The surface that this binder covered on thioredoxin from Gammaproteobacteria was made mostly of loops, with short stretches of helix at its edges. It presented a tryptophan among a mixture of nonpolar, polar and charged side chains. The binder was a helical miniprotein of 83 residues, which faced this patch with its first two helices.

Target sequence: MRRITTHDELEAEAQRHAYLLLKISASWCNPCQIYSPIIESVSKTRSDISVAEVDVDDMPAIRETFHVRSVPTLIMFKNGSAVDSLIGSQAVENVHAWIDHTIQA

Starting binder sequence: SRYRRLKNEAKRLAAEISGLDLSEESEEFHRYMFRMHDLLVKIEKILRDGEGLGNLPRYMREFEEVFRKFLRLVERVLIRAAQ

All structures and effects on binding described here were a prediction model's estimates, plausible perhaps, but never measured. Each round made one substitution in the parent sequence, meaning the best design up to that point.

Round 1 tested p.Val74Ala in helix 3. Benchmarked against the parent sequence, the variant ranked far lower for predicted binding. Val74 had no lasting contact with the target, yet with alanine the binder could not be placed reliably. The contacts did not explain this, although a smaller side chain may have loosened the packing between the binder's helices.

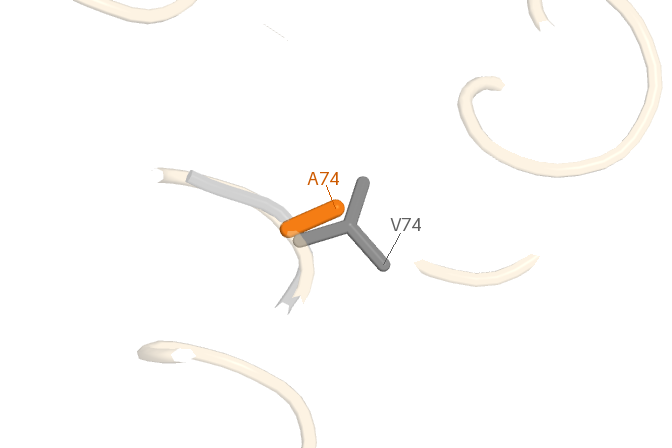
The p.Val74Ala variant is laid onto the earlier pose, old side chain gray and new one orange, with no target residue (blue in other close-ups) near enough to draw. In every panel, a dashed line is a polar contact in that particular model; the description keeps to bonds found in a majority of the models.

When it came to p.His30Ile in helix 2, modelled binding got much worse. His30 had rested against the target's Trp28, Ser70 and Val71 and hydrogen-bonded to the Val71 backbone. The variant gave no trustworthy complex, perhaps because isoleucine offers neither a flat ring nor a polar group to satisfy that backbone.

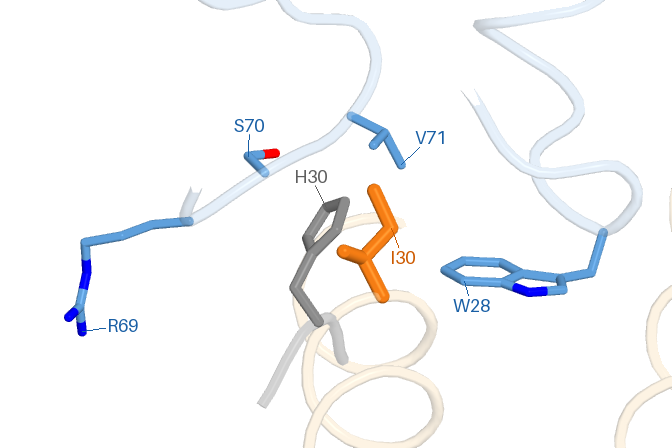
The p.His30Ile site is shown with target residues Trp28, Arg69, Ser70 and Val71.

In round 3, p.Glu27Arg in helix 2 probably left the binder holding far less tightly, going by the prediction. Glu27 had only grazed the target's Arg69, but with arginine the binding mode became uncertain. Charges act beyond direct contact, so repulsion between the two arginines was a plausible cause.

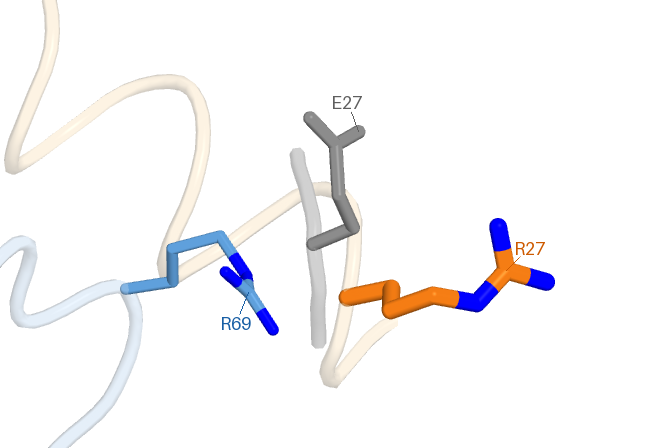
The p.Glu27Arg site appears beside the target's Arg69.

When introduced into helix 2, p.Phe29Tyr severely impaired predicted binding. Phe29 had packed against the target's Trp28, whereas the variant found no convincing fit. Tyrosine adds only a hydroxyl, which suggested that this spot lacked either room or a hydrogen-bonding partner for it.

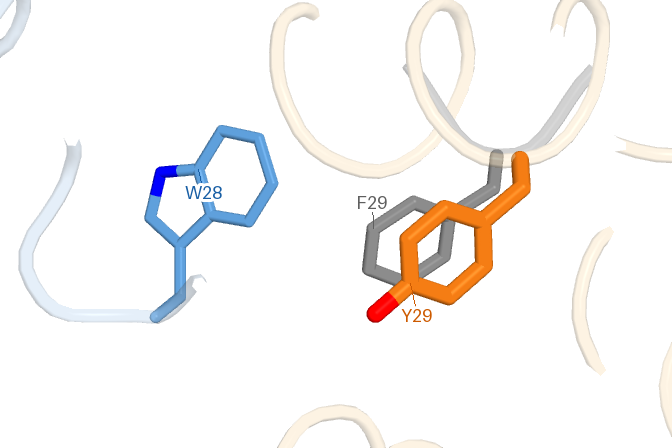
The p.Phe29Tyr site is drawn with the target's Trp28.

The model suggested that p.His37Tyr, also in helix 2, left affinity lower than before. His37 had lain against the target's Asp57 and Pro60. Tyrosine gave up Pro60, hydrogen-bonded to the target's Trp28 and Asp57, and touched Val56 and Asp57, while the binder's Lys11 gained a salt bridge to Asp57. These added bonds did not account for the decline, a reminder that a busier interface need not be a better one.

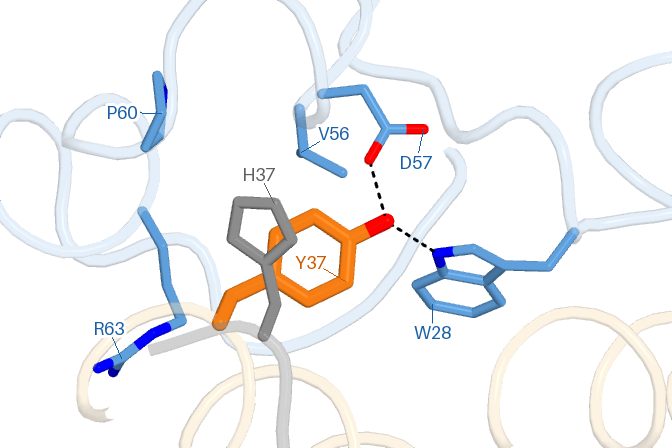
The p.His37Tyr site is shown among target residues Trp28, Val56, Asp57, Pro60 and Arg63.

Variant p.Gly19Asp, in helix 1, showed essentially no change in computed affinity. Glycine had only brushed the target's Asn30, whereas aspartate packed against it and formed a hydrogen bond. The binder's Ala15 gained a backbone hydrogen bond to the same asparagine, but its Ser18 lost one to the backbone of the target's Trp28. Gains and losses may have cancelled, and the starting design remained the parent sequence.

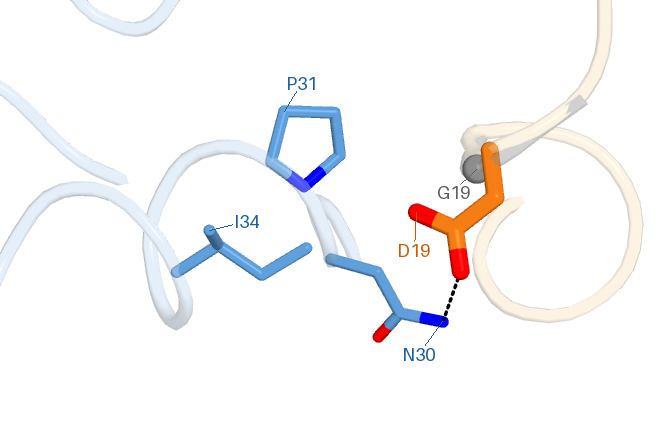
The p.Gly19Asp site appears with target residues Asn30, Pro31 and Ile34.

Compared with the parent sequence, the helix 2 variant p.Phe34Leu ranked far lower for predicted binding in round 7. Phe34 had spanned the target's Trp28, Arg63, Arg69 and Ser70, and with leucine no dependable arrangement emerged. Being hydrophobic was apparently not enough: a broad aromatic face can lie against tryptophan and arginine in ways that a branched side chain cannot.

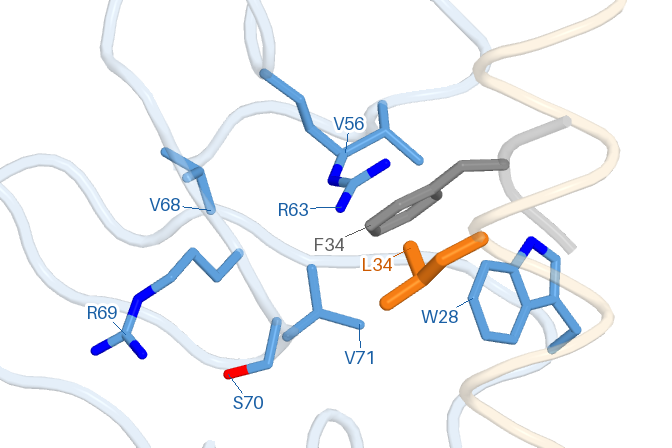
The p.Phe34Leu site is shown with target residues including Trp28, Arg63, Arg69 and Ser70.

As for p.His37Gln in helix 2, modelled binding got better. Glutamine let go of the target's Pro60, stayed against Asp57 and added a hydrogen bond to that residue's backbone. The binder's Phe34 also picked up the target's Val56. A slender, flexible amide probably reached the backbone more easily than the rings of histidine or tyrosine could. This variant became the parent sequence.

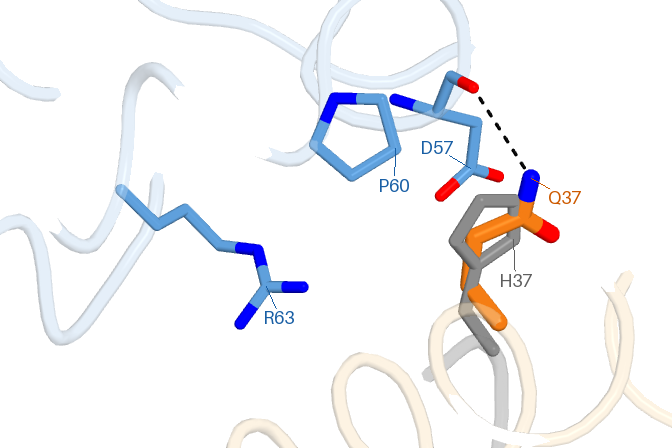
The p.His37Gln site is drawn with target residues Asp57, Pro60 and Arg63.

At the same position, p.Gln37Phe was predicted to leave the binder gripping much less tightly. Phenylalanine touched the target's Trp28 and Asp57 but could not keep the hydrogen bond. The binder also lost a salt bridge from Lys7 to the target's Asp57, along with the contacts of His30 with target Val71 and Phe34 with target Val56. Together with the tyrosine result, this implied that bulky rings suited the position poorly, and Gln37 was kept.

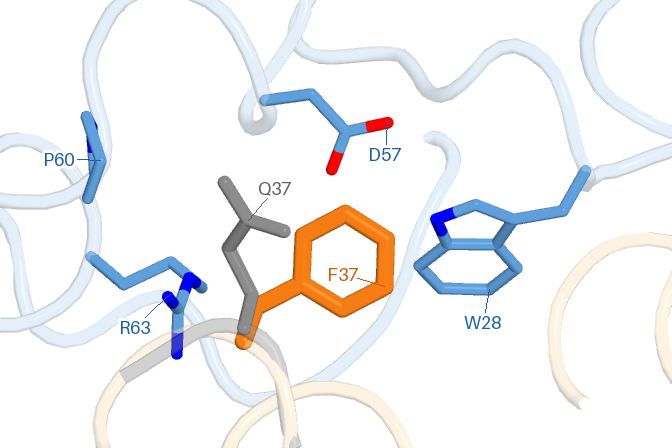
The p.Gln37Phe site appears among target residues Trp28, Asp57, Pro60 and Arg63.

Introduced in round 10, p.Glu24Arg in helix 2 had little or no effect on computed binding. Neither glutamate nor arginine made a persistent contact with the target. The same charge reversal had been costly at position 27, so proximity to the target seemed to matter more than the binder's net charge. The parent sequence retained Glu24.

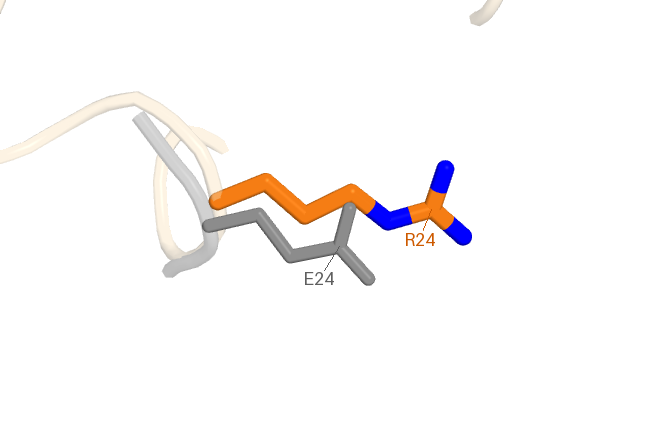
The p.Glu24Arg site is shown with no target residue close enough to draw.

The model indicated that p.Ala15Phe in helix 1 left affinity higher than before. In the parent sequence, Ala15 had touched the target's Trp28, and their backbones had shared a hydrogen bond. Phenylalanine preserved both interactions and extended across the target's Cys29, Asn30 and Gln33. Covering this extra surface presumably outweighed the loss of the bond from the binder's Ser18 to the Trp28 backbone. Phe15 joined Gln37 in the parent sequence.

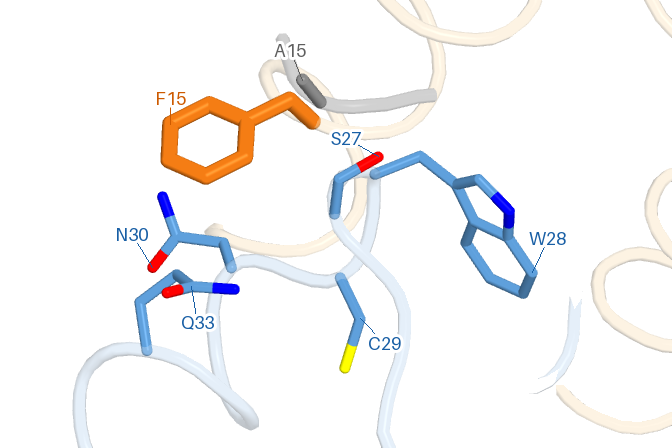
The p.Ala15Phe site is drawn with target residues Ser27, Trp28, Cys29, Asn30 and Gln33.

Variant p.Phe15Thr, modelled against the target, showed a loss in affinity. Threonine merely skimmed the target's Ser27, Trp28 and Asn30, without phenylalanine's packing or backbone hydrogen bond. The binder's Ser18 regained its bond to the Trp28 backbone, but this apparently could not make up for so short a side chain.

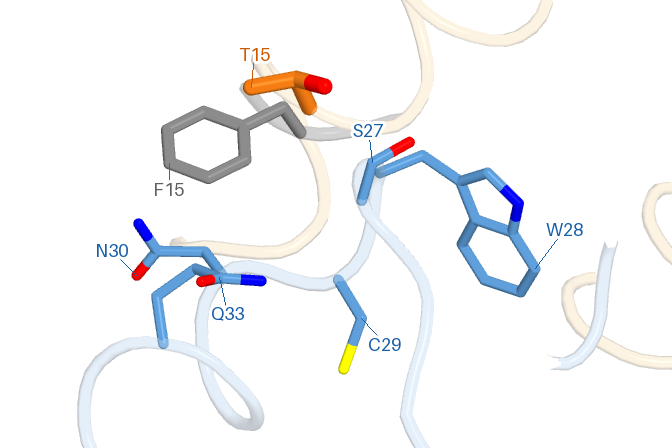
The p.Phe15Thr site is shown beside target residues Ser27 to Asn30 and Gln33.

Set against the parent sequence in round 13, p.Ala14Glu in helix 1 ranked far lower for predicted binding. The methyl group of Ala14 had sat against the target's Trp28, and with glutamate the model could not settle on a complex. A long, charged side chain was probably hard to accommodate in such close, nonpolar quarters.

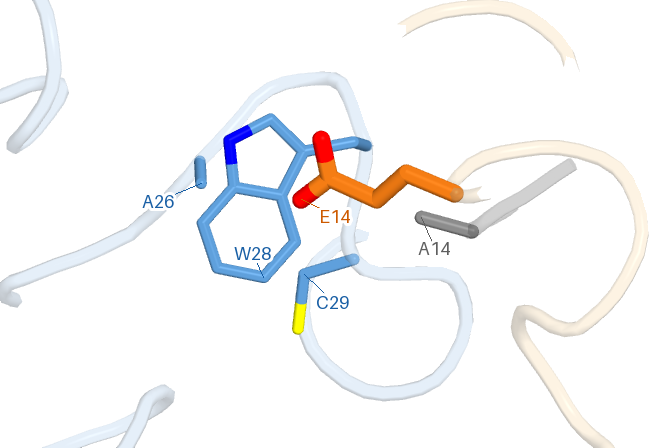
The p.Ala14Glu variant is laid onto the earlier pose, with target residues Ala26, Trp28 and Cys29.

With p.Phe15Lys in helix 1, computed binding got worse. Lysine still leaned on the target's Trp28, but lost the backbone hydrogen bond and the contacts with Cys29, Asn30 and Gln33. Again the binder's Ser18 recovered its bond to the Trp28 backbone. Length alone seemed a poor replacement for the breadth of a ring, and Phe15 stayed.

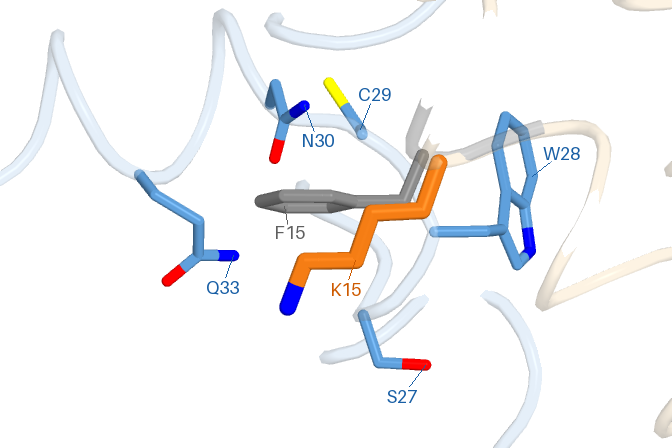
The p.Phe15Lys site appears with target residues Ser27 to Asn30 and Gln33.

By the model's estimate, p.Ala14Val in helix 1 left the binder attached far less tightly. Where alanine had fitted against the target's Trp28, valine yielded no credible placement. Because valine is uncharged, this round and the glutamate round together pointed to size as the likely limit.

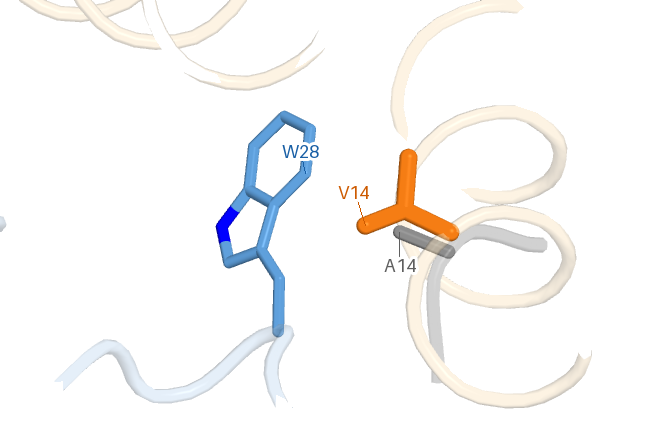
The p.Ala14Val site is drawn next to the target's Trp28.

When placed in helix 1, p.Ser18Pro sharply impaired predicted binding. Serine had hydrogen-bonded to the backbone of the target's Asn30, whereas proline made no sustained contact. The binder's Lys11 gained a salt bridge to target Asp57, but its Phe34 lost target Val56. Proline lacks both a hydroxyl and a backbone NH, so it may have distorted the helix as well as removing the bond. The substitution was not kept.

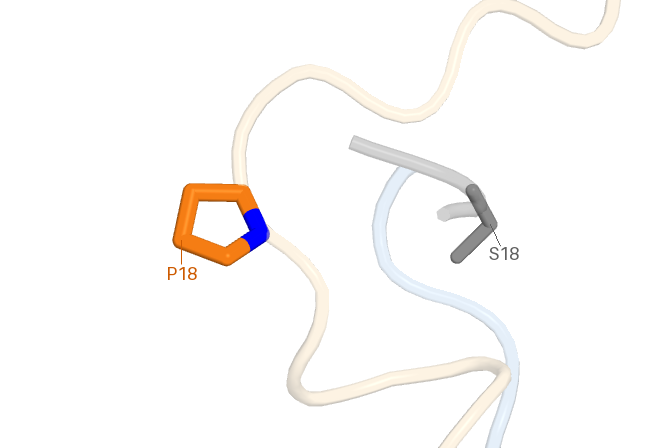
For p.Ser18Pro, the old binder is laid onto the new pose, with no target residue near enough to draw.

The best design overall was p.Ala15Phe + p.His37Gln. It ranked far above the start for predicted binding, and its interface was modelled with confidence.

Final binder sequence: SRYRRLKNEAKRLAFEISGLDLSEESEEFHRYMFRMQDLLVKIEKILRDGEGLGNLPRYMREFEEVFRKFLRLVERVLIRAAQ

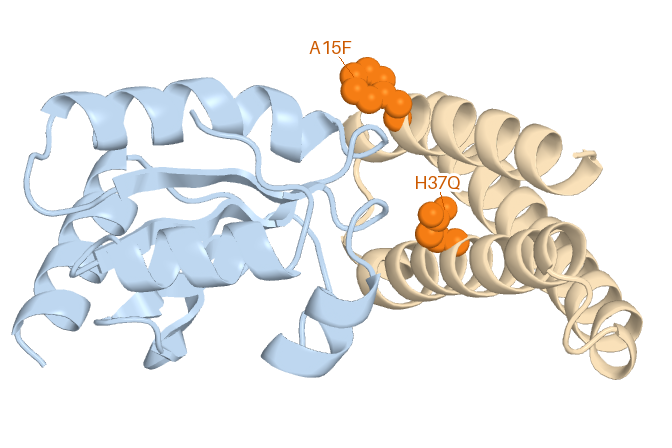
The whole final complex is shown with the target pale blue, the binder pale orange, and the side chains changed by p.Ala15Phe + p.His37Gln as orange spheres.

The predictions favored a binder that enclosed the target's Trp28 closely, using Lys11, Ala14 and Phe15 from helix 1 and Phe29, His30, Met33 and Phe34 from helix 2. Among the residues tried, they preferred a very small side chain at 14, phenylalanine at 15, 29 and 34, and a hydrogen-bonding ring at 30. Around this cluster, the binder's Ser18, His30 and Gln37 supplied polar groups to the target's backbone at Asn30, Val71 and Asp57, respectively. Salt bridges joined binder Lys7 to target Asp57 and binder Asp38 to target Arg63, although positions 7, 11, 33 and 38 were never varied.

The predictions argued against added bulk at binder position 14, threonine or lysine in place of Phe15, proline at 18, arginine at 27, a hydroxyl on the ring at 29, aliphatic replacements at 30 and 34, and large aromatic rings at 37. They also disfavored trimming Val74, even though it lay outside the interface.